# Nanobody variants against a DUF2958 protein

The target was a DUF2958 domain-containing protein from Desulfovibrionaceae: MTTKSKGLVPRMPRLYETEDTPADEKLIWAHFFFGDSHWYAAEFDGKDTFFGYAVLNGDMMNSEWGYFSLAELTELKVGPFVVCVEDGWRVREFKEVMSERHGGGWNG

The binder was a nanobody (VHH) with this starting sequence: EVQLVESGGGVVQPGGSLRLSCAASGFIFSSSAMYWYRQAAGIERELIAAINEDGYIDYVDSVKGRFTISRDNSENTMYLQMNSLRAEDTGLYYCARLRPRGGGIMRTSDIEHSWGQGTLVTVSS

Co-folded model of the target and the binder:
């Protein structure tokens, strides 16, 4: 459901709801990270599965759009360190996120 | 081809300070999270400090407030400033880079460490 008049209180789309939006214009609603690995969520099924963009180990060459699991992120640990959710995330277009955080390149 | 070389270890009295360095090559250092581990005799290596490419820093409780991790991307070097050293800080200190061994899904059991040879820190009177 899309609402034009509700101002700036948006909600994360369900899976496939943004299929008609070009990748660089998709809104990113959450940022998970662990070290130099990053998961940028664009859609969520309400239970476990995100669709979004993953950068693993700082490897922009192999970064990609795909699916990732909330449960699998929750299970990732090295010693006492776990996957973090970035506080104060500002929802904005994927191209803006990648320009700010990774220098403007991405893979389709 | 990944190389990590630790230095700066030595013998110091309790309450003293040391600064460790980790010189890195064979990967894009400025895009990589880096880690310090230590290993006392007879114990598994323990992660003690982390710094990512954005400058996010974390420590285990036993070193928080005494140790400071930092990085200099122009020198491809990570540092660990160790102050107020205690006898229990004695051990072999390693810098590390972590990567998944395969797939696009990162799991703890699948993480490959790249290690240096370590630098020995001895805290004794």
């Amino acid at each position: 459901m899309t609402t034009k008049s509700k101002g700036l209180v948006p909600r994360m789309p369900r899976l496939y709801e943004t299929e008609d939006t070009p990748a660089d214009e998709k809104l990113i609603w959450a940022h998970f990270f662990f070290g130099d690995s990053h998961w940028y969520a664009a859609e969520f099924d309400g239970k476990d599965t995100f669709f979004g963009y993953a950068v693993l180990n700082g490897d922009m060459m192999n970064s990609e759009w795909g699916y990732f699991s909330l449960a699998e992120l929750t299970e990732l640990k090295v010693g006492p360190f776990v996957v973090c959710v970035e506080d104060g995330w500002r929802v904005r277009e994927f191209k803006e996120v990648m320009s700010e955080r990774h220098g403007g390149g991405w893979n389709g | 081809e990944v190389q990590l070389v630790e230095s700066g270890g030595g013998v110091v009295q309790p309450g003293g300070s040391l600064r460790l360095s980790c010189a890195a090559s064979g990967f894009i250092f400025s895009s990589s999270a880096m880690y310090w581990y230590r290993q006392a005799a007879g114990i598994e290596r323990e992660l003690i400090a982390a710094i990512n490419e954005d400058g996010y820093i974390d420590y285990v409780d036993s070193v928080k407030g005494r140790f400071t991790i930092s990085r200099d991307n122009s020198e491809n070097t990570m540092y660990l400033q160790m102050n107020s050293l205690r006898a229990e800080d004695t051990g072999l200190y390693y810098c590390a880079r972590l990567r998944p061994r395969g797939g696009g899904i990162m799991r703890t059991s699948d993480i490959e460490h790249s290690w240096g040879q370590g630098t020995l820190v001895t805290v004794s009177s």

The site included a strand-loop-strand segment at target F33 to W39, a loop around N57, and the stretch from helical E72 to C84, with hydrophobic L76, V78 and F81. The nanobody met it with all three CDR loops and part of its framework. Numbering is sequential along each chain, not by an antibody scheme.

All structures and binding effects here were computed, not measured. Each trial edited the current lead, the best design up to that point, and was compared with it.

## 1. Y35T and M106L

Binder Y35 in CDR1 grazed target F34 and G35, while M106 in CDR3 lay against target F34, S37, W39 and L76. Replacing both caused a large predicted loss, and the starting design remained the current lead. No reliable binding pose emerged. Lost packing around F34 may have contributed, but the edits' effects could not be separated.

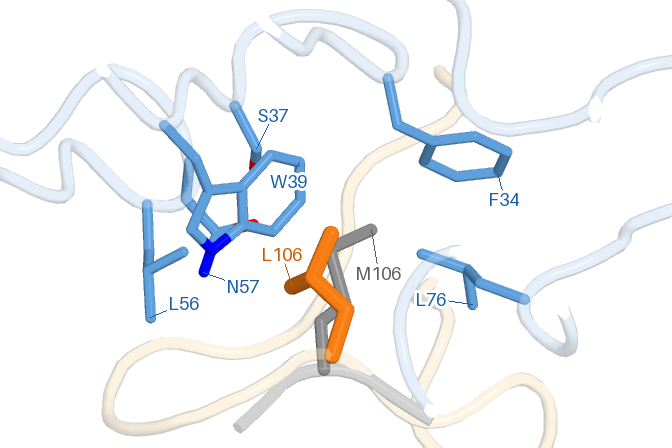
M106L, with the old side chain in gray, the new one in orange, and target residues including F34, W39 and L76 in blue. In every panel, a dashed line is a polar contact in that particular model; the description keeps to bonds found in a majority of the models.

## 2. A33N

In CDR1, A33 sat against target G35 and D36 and made a backbone hydrogen bond to D36. With asparagine, the nanobody was far less likely to bind, by the model, and the edit was dropped. The variant could not be placed with confidence. So close an approach to the target loop probably left little room beyond a methyl group.

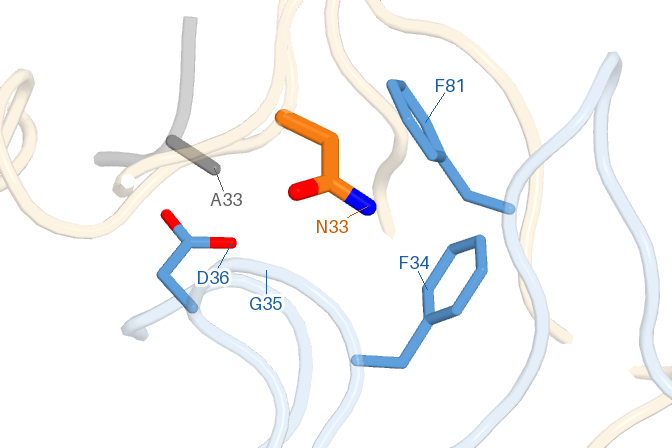
A33N beside target F34, G35 and D36.

## 3. E53H and Y59I

Both edits fell in CDR2, where E53 contacted target D36 and hydrogen-bonded to H38, and Y59 brushed target F81. Predicted binding was about the same, and neither edit was kept.

H53 made hydrogen bonds to D36 instead of H38, while I59 had no stable contact. The pose shifted, bringing CDR1 to target N57 and G58 at the expense of contacts with G35 and F33. These gains and losses may have cancelled.

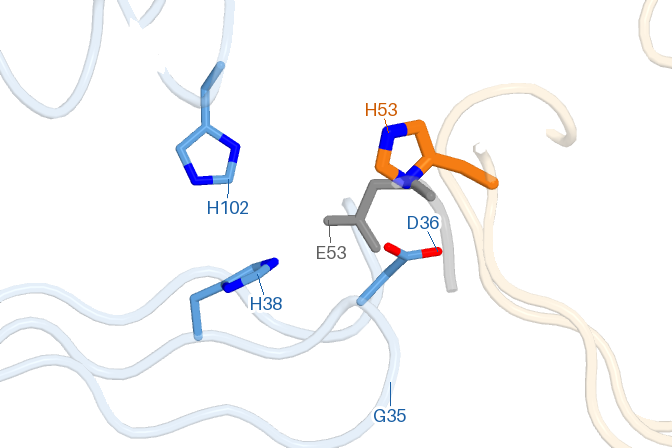
E53H near target D36 and H38.

## 4. D58Q

D58 in CDR2 rested on the ring of target F81. The modelled interface improved with glutamine, and this variant became the current lead.

Q58 touched the same ring, where a neutral amide is plausibly easier to shield from water than a charged carboxylate. Elsewhere, binder D54 gained a salt bridge to target R101, and binder T108 lost its hydrogen bond to the backbone of target K77.

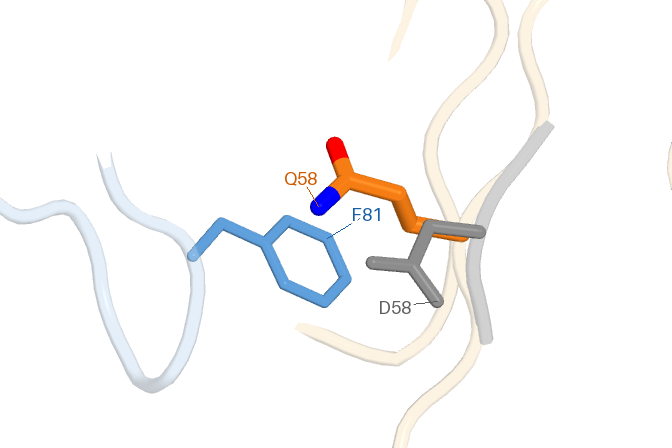
D58Q next to target F81.

## 5. Y56V

The aromatic ring of CDR2 residue Y56 covered target F33 and C84. Valine underperformed in silico and was set aside. It only just reached F33, and the salt bridge from binder D54 to target R101 disappeared. A short, branched side chain probably could not span the patch as tyrosine had.

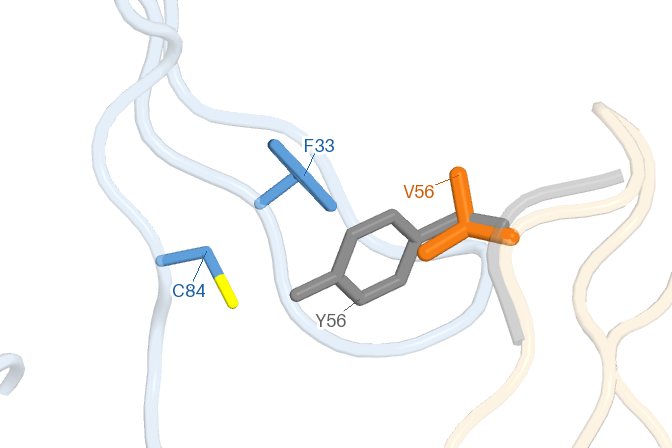
Y56V with target F33 and C84.

## 6. M106P

In the current lead, binder M106 contacted target W39 and L76. Proline brought a predicted gain and was carried forward. P106 touched only W39 in this model, so added contact did not explain the result. Proline restricts the backbone and may have held CDR3 in a shape suited to the site.

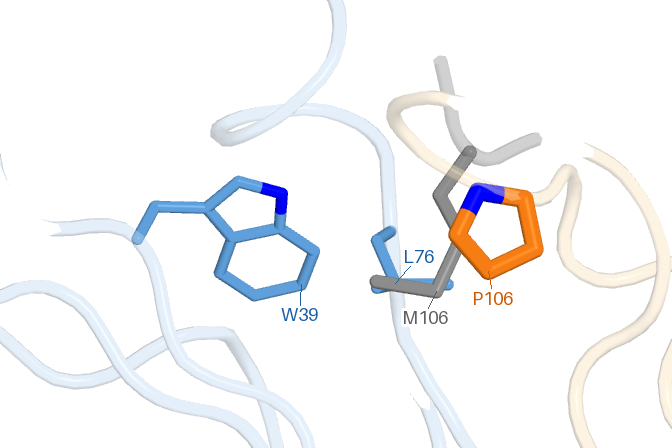
M106P beside target W39 and L76.

## 7. Y59F

This edit removed the hydroxyl from binder Y59, which lay at the fringe of target F81. Predicted binding was stronger, so F59 joined Q58 and P106 in the current lead.

The contact with F81 stayed marginal. Binder P100 traded a backbone hydrogen bond to target N57 for packing against it, and binder I105 lost contact with target E72. These changes offered no clear explanation.

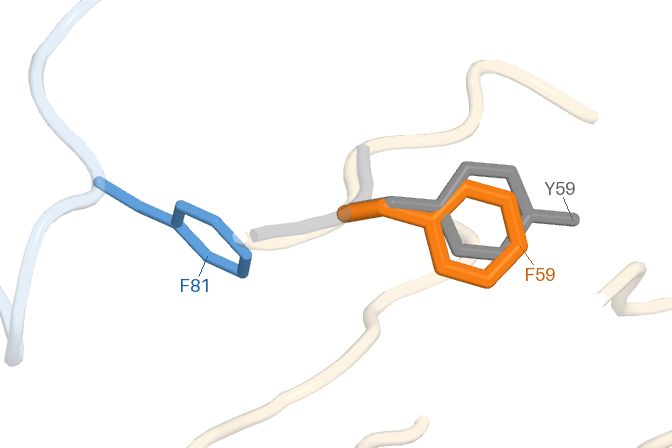
Y59F near target F81.

## 8. E53R

Arginine reversed the charge of binder E53, the neighbour of target D36 and hydrogen-bond partner of H38. The predicted loss was large, and glutamate stayed. No dependable pose was found. Although arginine might pair with D36, its length and the nearby positive charge of target R101 could have counted against it.

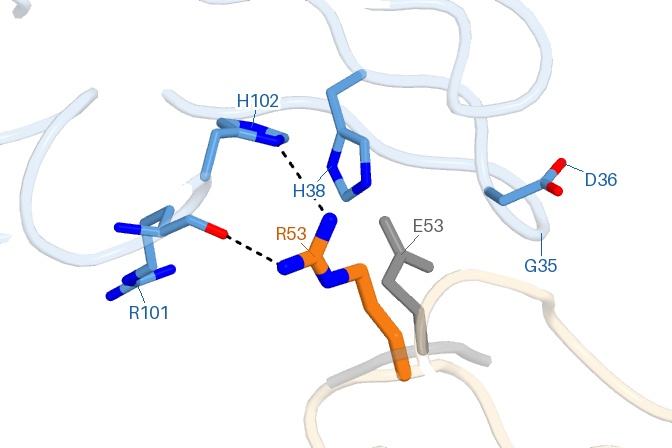
E53R among target D36, H38, R101 and H102.

## 9. S31G and Y56T

Binder S31 in CDR1 skimmed target D36 and G58, while Y56 lay across target F33 and C84. The double variant was much less likely to bind, by the model, and was discarded. Its placement was uncertain. Loss of the aromatic ring would fit trial 5, though added flexibility from glycine may also have mattered.

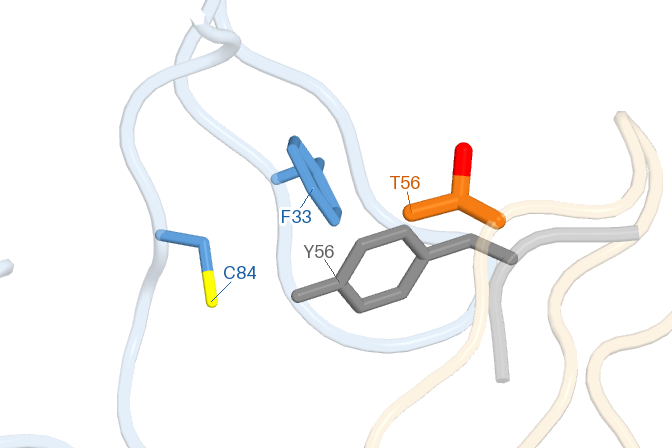
Y56T beside target F33 and C84.

## 10. E53F

Here a nonpolar ring replaced the binder glutamate that met target D36 and H38. Predicted binding was far weaker, leaving the current lead unchanged. The model settled on no convincing complex. Phenylalanine cannot reproduce the hydrogen bond to H38, and its bulk probably suited this polar spot poorly.

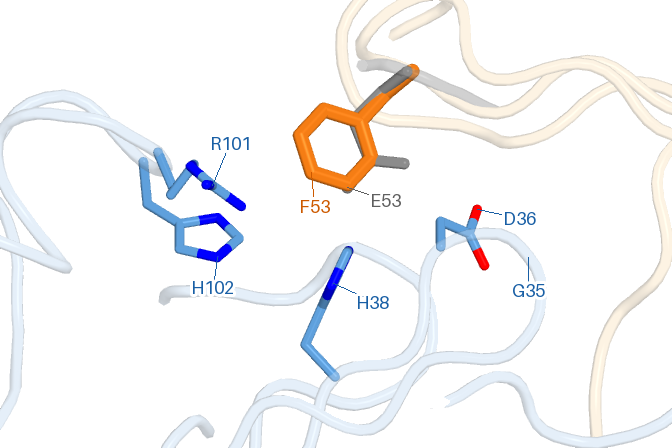
E53F laid onto the current lead's pose, near target D36, H38 and R101.

## 11. S32R and A33K

Two long, basic side chains entered CDR1, where S32 lightly touched target D36 and A33 fitted against G35 and D36. The pair underperformed severely in silico and was rejected. No trustworthy pose was available to inspect. Crowding at position 33 would agree with trial 2, but a contribution from R32 could not be excluded.

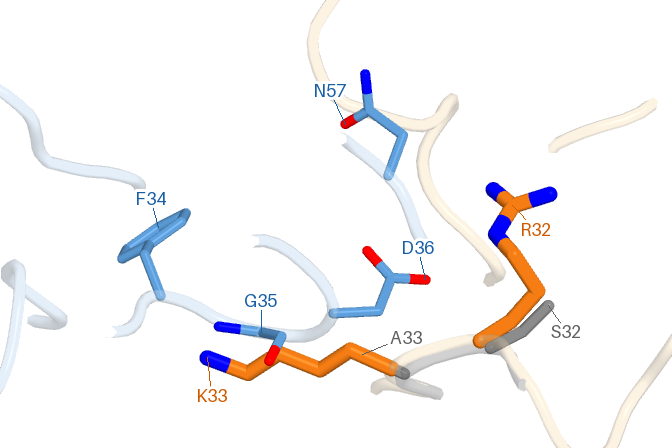
S32R and A33K laid onto the current lead's pose, with target G35, D36 and N57.

## 12. A50K

The methyl group of A50 in CDR2 sat against target F81. Lysine produced a large predicted loss, so alanine was retained. The variant had no well-defined binding position. A long, charged side chain was probably hard to accommodate in this close, hydrophobic contact.

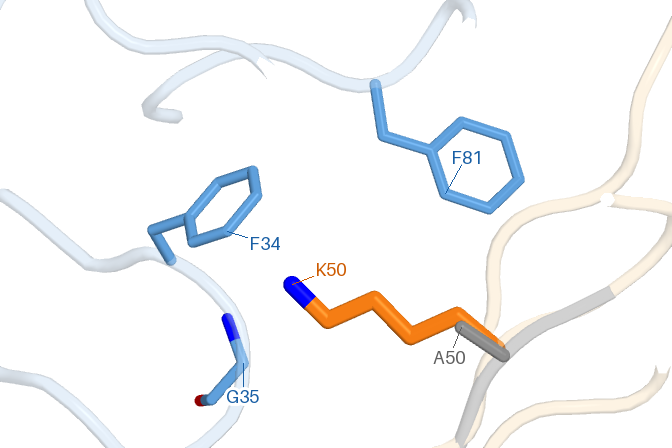
A50K laid onto the current lead's pose, beside target F34, G35 and F81.

## 13. P106L

Binder P106 now contacted both W39 and L76 of the target. With leucine the modelled interface deteriorated, and proline stayed. L106 kept L76 and reached F34 but left W39. Either the tryptophan contact or proline's rigidity may have been worth more than extra hydrophobic bulk.

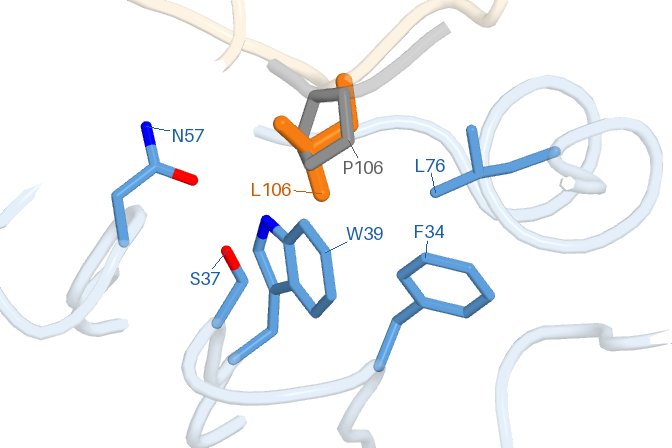
P106L among target F34, W39 and L76.

## 14. E53D and P100I

One edit shortened binder E53, next to target D36 and H38; the other replaced CDR3 residue P100, which leaned on target N57. Together they outperformed the current lead in silico, and both were adopted.

D53 preserved the D36 contact and the H38 hydrogen bond, while I100 made a backbone hydrogen bond to N57. The shorter acid may have fitted more neatly, and replacing proline frees a backbone NH, but neither edit was tested alone.

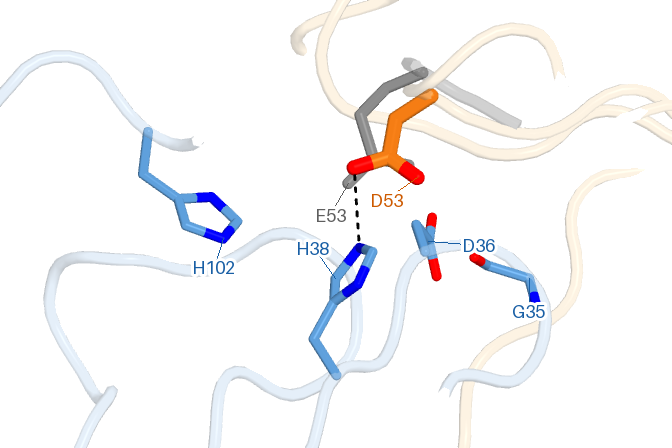
E53D with target G35, D36 and H38.

## 15. I111W

I111 in CDR3 touched target V78. Tryptophan left predicted binding essentially unchanged and was not kept. The larger ring reached target F34, L76 and V78 and hydrogen-bonded to the K77 backbone, while binder T108 lost its own bond there, which the current lead had regained. That exchange may partly explain why broader contact brought no benefit.

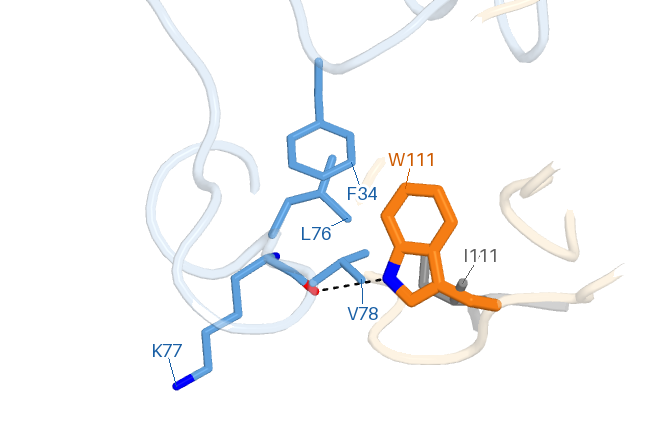
I111W beside target F34, L76, K77 and V78.

## 16. S32K

Binder S32 made only glancing contact with target D36. The lysine variant was about as likely to bind, by the model, and serine remained. K32 lay against target N57, with no salt bridge to D36. Position 32 apparently had room for a long side chain but gained little from this one.

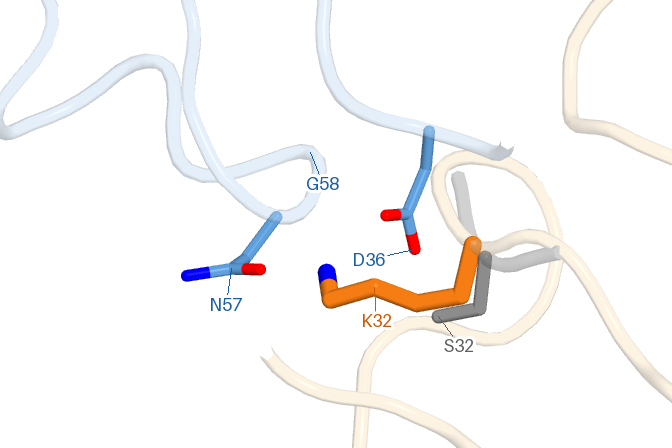
S32K near target D36, N57 and G58.

## 17. R99E

This edit reversed the charge of R99, a CDR3 residue resting against target N57. The variant performed comparably in silico and did not displace the current lead. E99 kept that contact, suggesting it did not depend on charge. Binder R97 also gained a hydrogen bond to the N57 backbone, and binder I111 reached target L76.

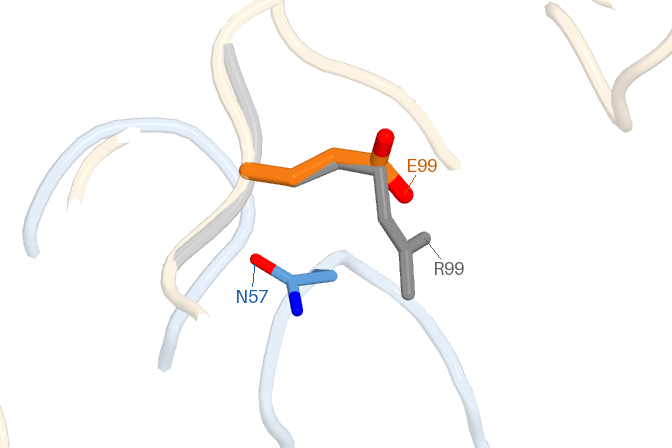
R99E next to target N57.

## 18. D53M

Binder D53 contacted target D36 and hydrogen-bonded to H38. The modelled interface deteriorated sharply with methionine, and aspartate was kept.

M53 merely brushed target H38, R101 and H102, and binder N52 lost its hydrogen bond to the backbone of target G35. Position 53 seemed to need a modestly sized hydrogen-bonding group: aspartate, glutamate and histidine qualified, whereas methionine, phenylalanine and the much longer arginine did not.

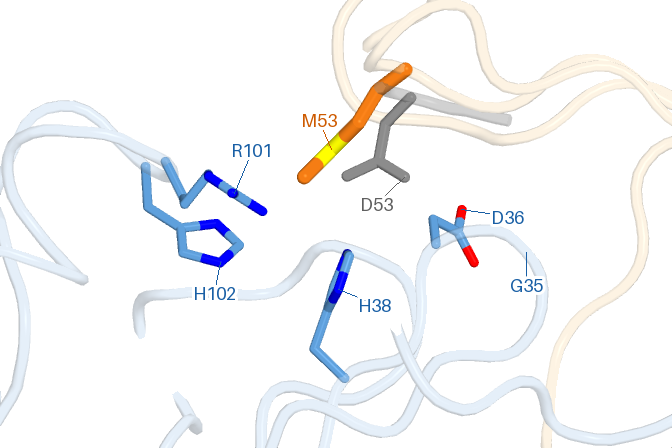
D53M among target D36, H38, R101 and H102.

## The best design and what the target wants

The best design came from trial 14 and carried E53D, D58Q, Y59F, P100I and M106P. Its predicted binding was far stronger than the starting design's, and its interface was modelled with confidence.

Final sequence: EVQLVESGGGVVQPGGSLRLSCAASGFIFSSSAMYWYRQAAGIERELIAAINDDGYIQFVDSVKGRFTISRDNSENTMYLQMNSLRAEDTGLYYCARLRIRGGGIPRTSDIEHSWGQGTLVTVSS

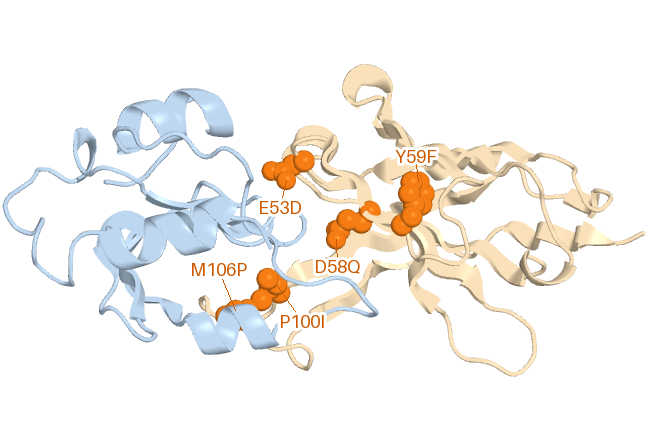
The final complex, with the target in pale blue, the binder in pale orange, and side chains that differ from the start as orange spheres.

Around target G35, D36 and H38, the predictions favored a close, polar fit: alanine at binder position 33, N52 bonding to the target backbone, and an acid at 53. Histidine at 53 was tolerated in a double variant with a shifted pose.

Around target F81, they favored small A50 and neutral Q58, alongside framework L47 and V60. Phenylalanine was preferred to tyrosine at 59 for unclear reasons, and aromatic Y56 best covered target F33 and C84.

In CDR3, the favored arrangement put P106 against target W39 and L76, with L98 and I111 on V78. The backbone bond from I100 to target N57 belonged to this design, although its separate value was unknown. Binder positions 32, 99 and 111 each accepted a very different side chain without predicted benefit.

The predictions argued against larger residues at 33, lysine at 50, nonpolar or long basic residues at 53, small branched residues at 56, and leucine in place of proline at 106.